Scientist: The target is tubulin-specific chaperone A from Caenorhabditis: MSTQADQLKALRIKTGTVQRLVKEVAYYEKQVVKEEQKAAQLAADATNEDEEYVAKKSKDIVKETANMVRDSQSRLQKAVADLRESIASGNYPEEAAEFVNAKTLVDSISA

The starting binder is a nanobody: QVQLVESGGGLVQPGGSLRLSCAASGFTISDNAMTWVRQAPGKGPEWIAVIRGDGTENRTDSTKGRFTISRDNAKNTLYLQMTSLKPEDTALYYCAKVFPLGKLILIQYRGPGTQVTVSS

Computed backbone of the complex, before any changes:
């Protein structure tokens, strides 16, 4: 049985999910840049087979982190769409903190 | 304290040109992604163009070739050069500091906007 309190709690949870995913995307994007710089330096500095292997592995790490960027971006898009749908389909008090926060967040994100 | 203040709007005839300015304070525009957004009466916001910290640009298709985003890092000022203006360009134009999130953008701060009215 879904009460208004349960619906507002669900809205708060979805809002938190979007907020967390925004931070996650930002984190991985920063990590990719750092790892690209490190991989470029290792490749430039390599002078033997062992150092070339390390440089090769560092490129693999960049690729893994780039995958995390794409994955987190995809999850964020889905979470934003889900939150927008909840806002559009639900009846919430206009002054409820959960609704105001959710609306403010989605209004700050554009496609 | 972050502040964005737009200027340069006004009334212009179709085919005319305007340059909008956005003076930024409280942060360095060259360290951030910046955008212009417009909002016509009764419509949702429409982003126009973005310029990133490294200088790369993306533009919306609807204004392709007519609007150019640029910046003057020494003045900490963002610009939108608008040419071949049409009545459908009538809107309130805002600049914004944004954080790109793949195909989405997060608007972190925006200014109050400057009105552009294109009327014959």
């Amino acid at each position: 049985m879904s009460t208004q309190a349960d619906q507002l709690k669900a809205l708060r949870i979805k809002t938190g999910t979007v907020q967390r995913l925004v931070k996650e995307v930002a984190y991985y994007e920063k990590q990719v840049v750092k790892e690209e710089q490190k991989a470029a330096q290792l490749a430039a500095d390599a002078t033997n087979e062992d150092e070339e292997y390390v440089a090769k592995k560092s490129k693999d790490i960049v690729k893994e982190t780039a995958n995390m960027v794409r994955d987190s971006q995809s999850r964020l898009q889905k979470a934003v769409a889900d939150l927008r749908e909840s806002i559009a389909s639900g009846n919430y008090p206009e002054e409820a903190a959960e609704f105001v926060n959710a609306k403010t967040l989605v209004d700050s994100i554009s496609a | 304290q972050v502040q964005l203040v737009e200027s340069g709007g006004g009334l212009v005839q179709p085919g005319g040109s305007l340059r909008l300015s956005c003076a930024a304070s409280g942060f360095t525009i060259s360290d951030n992604a910046m955008t212009w957004v417009r909002q016509a009466p009764g419509k949702g916001p429409e982003w126009i163009a973005v310029i990133r910290g490294d200088g790369t640009e993306n533009r919306t298709d609807s204004t392709k070739g007519r609007f150019t985003i640029s910046r003057d890092n020494a003045k900490n000022t963002l610009y939108l050069q608008m040419t071949s203006l049409k009545p459908e360009d009538t809107a309130l134009y805002y600049c914004a500091k944004v954080f790109p999130l793949g195909k989405l953008i997060l608007i972190q701060y925006r200014g109050p906007g400057t009105q552009v009215t294109v009327s014959s």

With each chain numbered sequentially, where do they meet?

Colleague: Mostly at the binder's CDR3 loop. Its F99, L101, K103 and L104 lie against target helices, around V22, V25, A26, L76, Q77 and V80. Binder I105 and I107 form backbone hydrogen bonds with S110 and S108 in the target's tail. All structures and effects on binding here are computed predictions, not measurements.

Scientist: Taking that as the template, what does L101F do?

Colleague: It is predicted to bind far worse. Leucine sits against target V22, V25 and L76, whereas the variant cannot be placed reliably. The large, wholly nonpolar ring may fit this spot poorly.

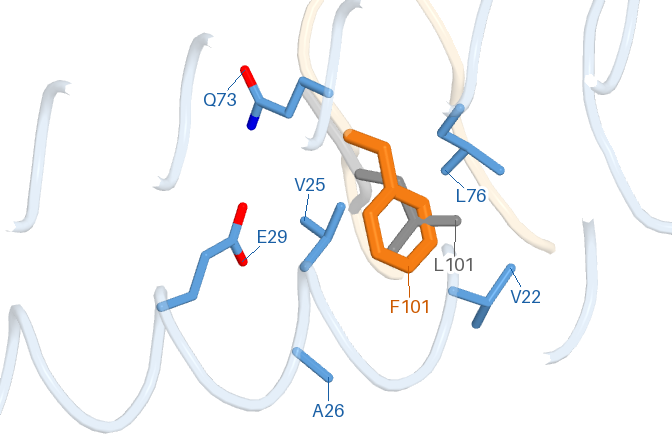
L101F near target V22, V25, A26, E29, Q73 and L76, with the old side chain gray, the new one orange and target residues blue. Throughout, dashed lines are the polar contacts of just the one model drawn; the text counts only contacts that most of the models share.

Scientist: And G102A+L106N?

Colleague: The pair badly underperforms in silico. Binder G102 grazes target E29 and Q73, and L106 rests on target S108. No dependable complex emerges after the swaps, and either could be responsible.

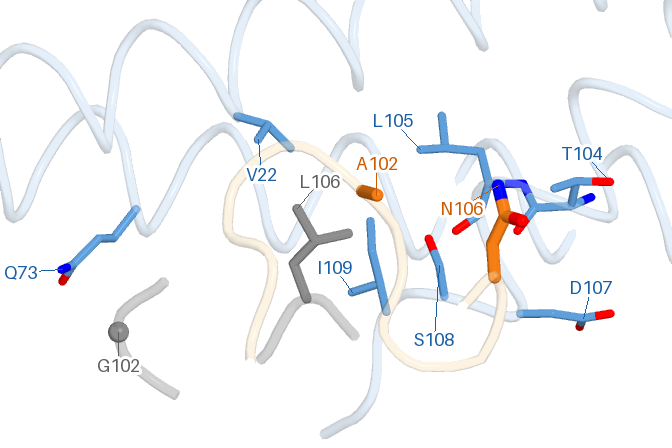
G102A+L106N overlaid on the template's pose, near target V22, Q73, S108 and I109.

Scientist: What about R52N+F99Q?

Colleague: That is predicted to bind better and becomes the template. Position 52, in CDR2, makes no lasting contact either way. F99 leans on target A26, while glutamine only brushes V22 and A26. These contacts don't explain the gain, and neither swap can be credited alone.

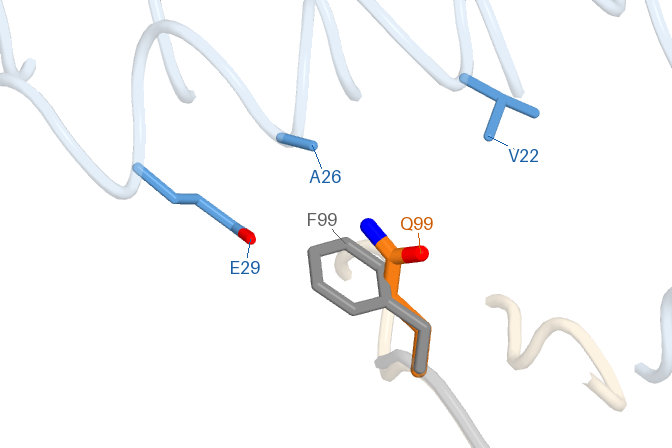
F99Q beside target V22, A26 and E29.

Scientist: How does L104T+I107Q fare?

Colleague: It is predicted to impair binding severely. Binder L104 spans target L76, Q77, V80, I109 and A111, and I107 pairs with target S108. With both made polar, the binder finds no convincing position. Lost hydrophobic packing at either site is a plausible cause.

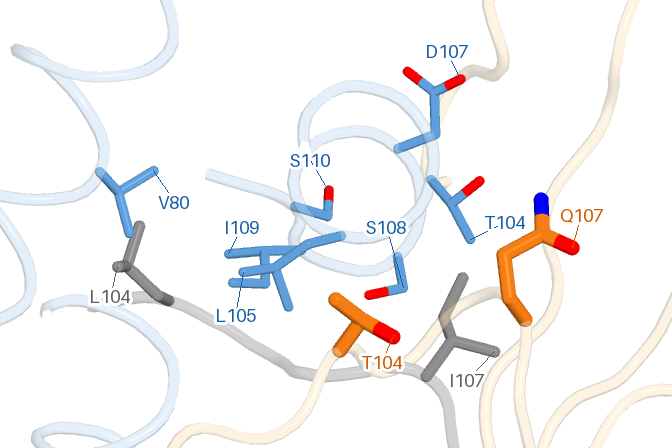
L104T+I107Q overlaid on the template's pose, near target V80, S108, I109 and S110.

Scientist: What happens with G102R?

Colleague: It is predicted to bind much worse. Glycine just reaches target Q73, and the arginine variant has no trustworthy placement. The loop may lack room for a side chain here, or need a backbone shape that glycine adopts easily.

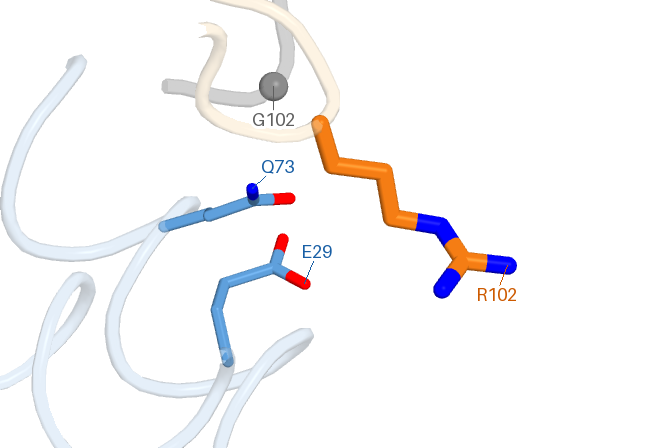
G102R with target E29 and Q73.

Scientist: And L101N+I107L?

Colleague: This variant underperforms heavily in silico. It alters both the contact with target V22, V25 and L76 and the residue paired with target S108. The resulting arrangement is too uncertain to read, so the two effects can't be separated.

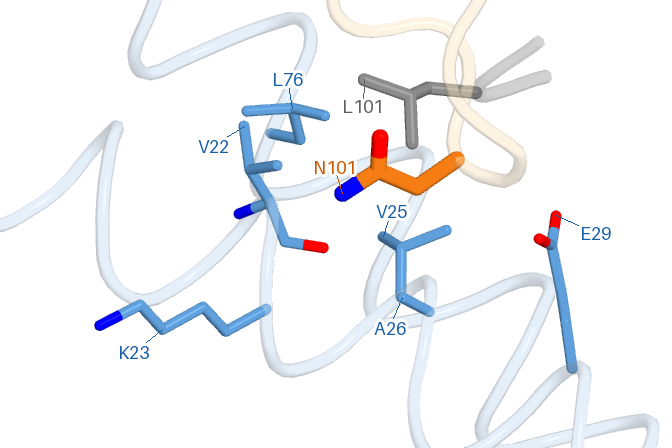
L101N overlaid on the template's pose, near target V22, V25, A26, E29 and L76.

Scientist: What does L104Y+I105V do?

Colleague: It is predicted to bind worse. Tyrosine loses target L76 and picks up S110, while valine keeps the backbone bond to S110 but no longer packs there. Binder W47 gains contact with target A111, and binder Q99 hydrogen-bonds to the backbone of target V22, but these additions apparently don't compensate.

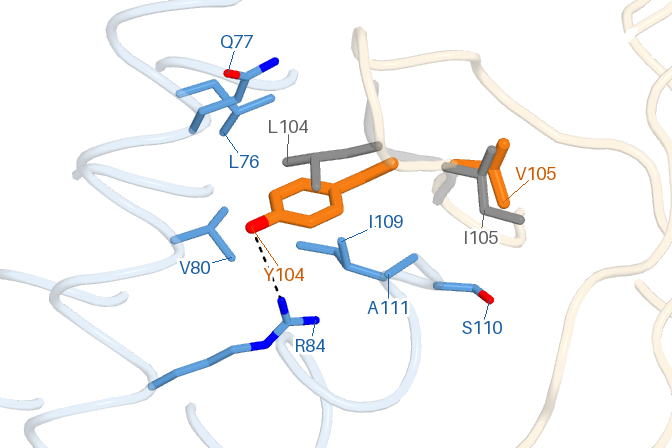
L104Y+I105V among target L76, Q77, V80, I109, S110 and A111.

Scientist: And L104F?

Colleague: That swap is predicted to impair binding. Phenylalanine retains target L76, Q77, V80 and I109 but loses A111. Both side chains are hydrophobic, so leucine's smaller, branched shape probably suits this patch better than a flat ring.

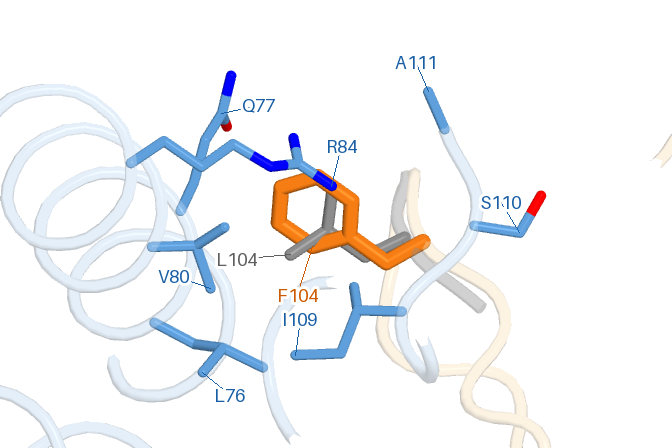
L104F among target L76, Q77, V80, I109 and A111.

Scientist: How about L106F?

Colleague: It outperforms the template in silico and is carried forward with R52N+F99Q. Where leucine meets only target S108, phenylalanine also reaches V22 and I109, plausibly bridging helix and tail. Binder framework residues P45 and W47 gain target D107 and I109, respectively. Binder L101 adds target A26, while L104 gives up target A111.

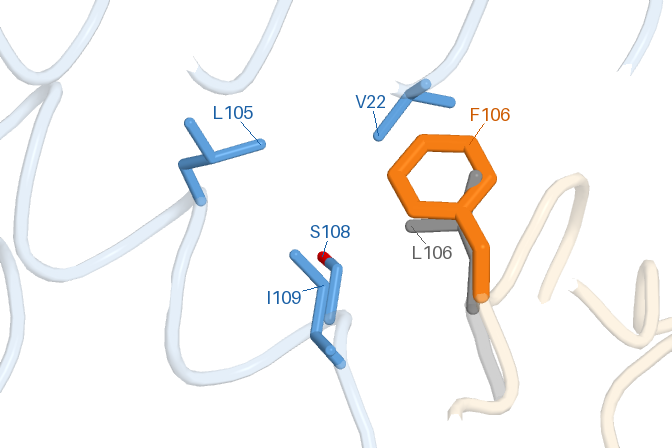
L106F with target V22, L105, S108 and I109.

Scientist: What about G55F+E57Q, in CDR2?

Colleague: Predicted binding is about the same, so the template stays. Neither position touches the target consistently, before or after. Binder W47 gains target S108 and binder R59 hydrogen-bonds to target S110, without evident benefit.

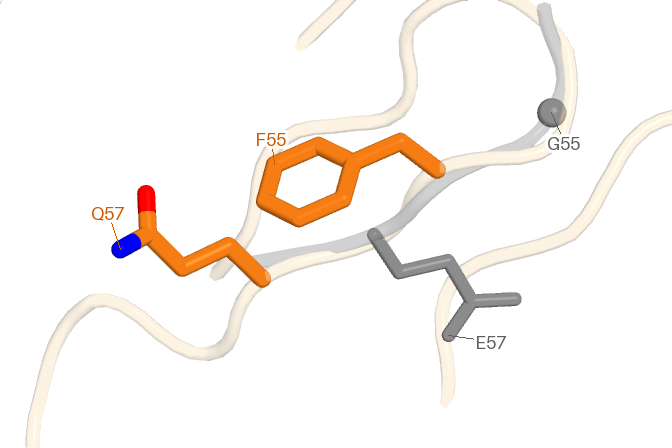
G55F+E57Q with the old binder overlaid on the new pose and no target residue close enough to draw.

Scientist: And I105T?

Colleague: It performs about equally in silico and isn't kept. Threonine preserves the hydrogen bonds that isoleucine makes to target S110. They come from the binder's backbone, which may explain why a more polar side chain of similar shape is tolerated.

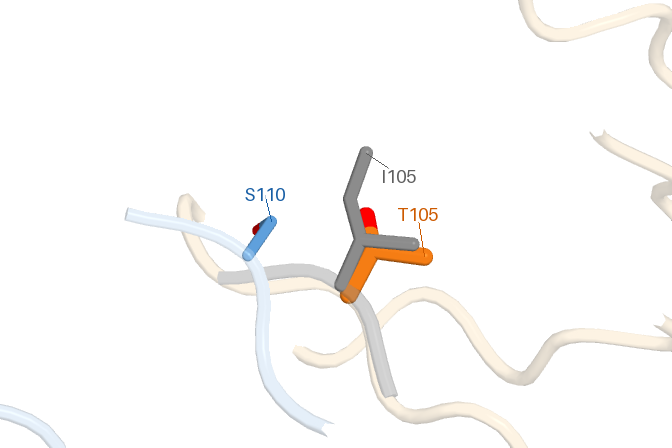
I105T beside target S110.

Scientist: What does I107Q do alone?

Colleague: It is predicted to bind far worse. Isoleucine both packs against target S108 and pairs with its backbone, while glutamine leaves no reliable binding mode. This swap could account for the L104T+I107Q result, leaving L104T's own effect unknown.

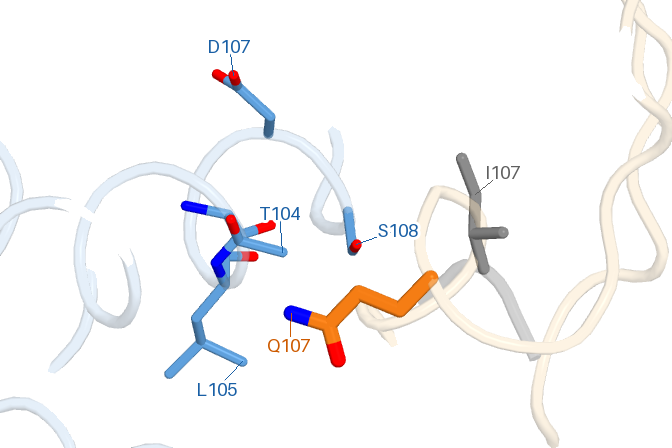
I107Q overlaid on the template's pose, near target T104, L105, D107 and S108.

Scientist: And I107V?

Colleague: It is predicted to impair binding sharply. Valine keeps both interactions with target S108, and binder L104 regains target A111. However, binder P45, W47 and L101 lose target D107, I109 and A26, respectively. Isoleucine's extra carbon may help seat the wider interface.

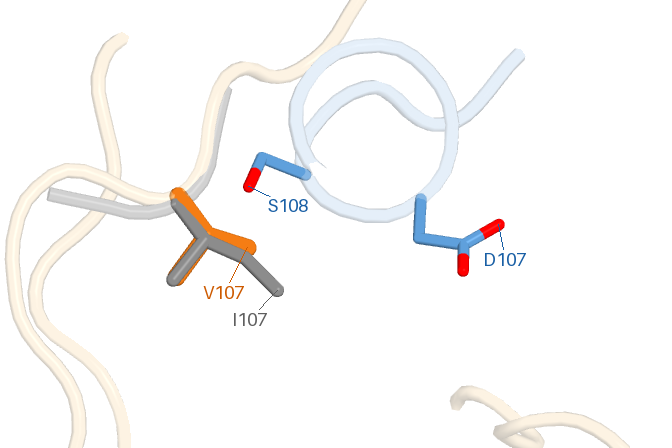
I107V beside target D107 and S108.

Scientist: How does G102A fare by itself?

Colleague: In silico, it underperforms by a wide margin. Glycine skims target E29 and Q73, whereas alanine presses on Q73, and binder L104 loses target V80. Even a methyl group seems to disturb the loop. That could also explain G102A+L106N, so L106N remains unresolved.

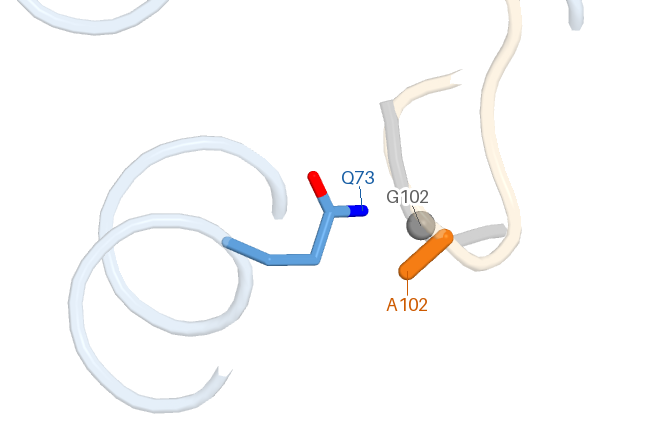
G102A beside target Q73.

Scientist: What about L101H?

Colleague: It is predicted to improve binding and joins the template. Histidine keeps target V25 and A26, gives up V22 and L76, and now lies against E29 and hydrogen-bonds to it. Binder F106 meanwhile gains target L76 and loses S108. A compact polar ring seems to suit this border between nonpolar and acidic residues, offering a bond that leucine and phenylalanine cannot.

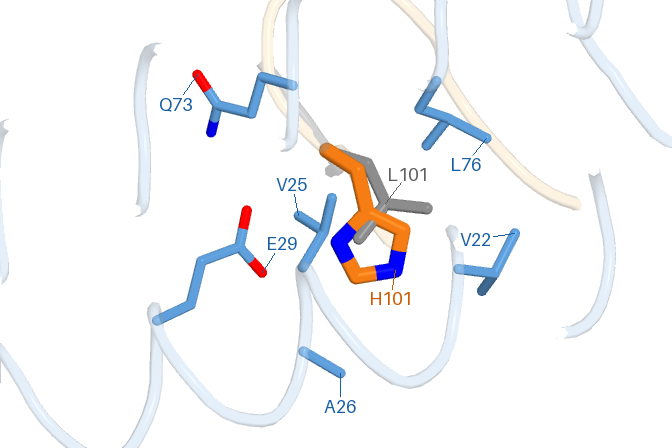
L101H near target V22, V25, A26, E29, Q73 and L76.

Scientist: And I105S?

Colleague: That variant is predicted to bind much worse. Isoleucine pairs with the backbone of target S110, but with serine the binder's placement is uncertain. Since threonine is tolerated, the likely need is for branching at the beta carbon, which favors an extended backbone.

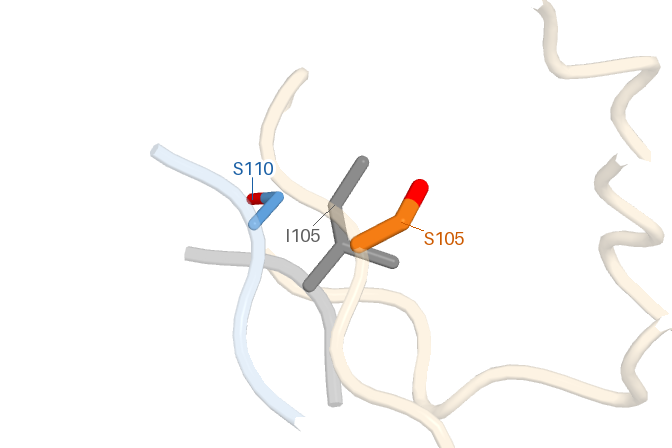
I105S overlaid on the template's pose, beside target S110.

Scientist: Which design ranks best overall?

Colleague: The one carrying R52N+F99Q+L101H+L106F. It is predicted to bind far better than the start, with moderate confidence in the modelled interface. Its sequence is: QVQLVESGGGLVQPGGSLRLSCAASGFTISDNAMTWVRQAPGKGPEWIAVINGDGTENRTDSTKGRFTISRDNAKNTLYLQMTSLKPEDTALYYCAKVQPHGKLIFIQYRGPGTQVTVSS

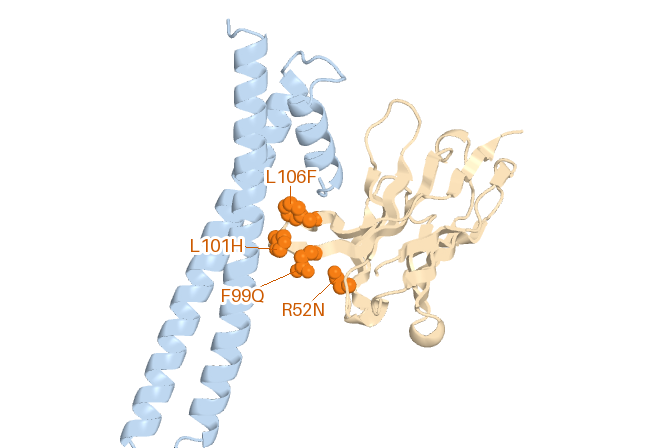
The final complex, with the target pale blue, the binder pale orange and the side chains of R52N+F99Q+L101H+L106F as orange spheres.

Scientist: So what does this target want from a binder?

Colleague: The predictions favor a CDR3 that covers the helices while pairing with the tail's backbone. On the helices, that means histidine at binder position 101 for target E29, glycine at 102, leucine at 104 for target L76, Q77 and V80, and phenylalanine at 106 linking target V22 and L76 to I109. Along the tail, they favor a beta-branched isoleucine or threonine at binder position 105 opposite target S110, and isoleucine at 107 opposite target S108, with framework P45 and W47 adding contact.

They argue against phenylalanine at binder position 101, alanine or arginine at 102, aromatic rings at 104, serine at 105, and glutamine or even valine at 107.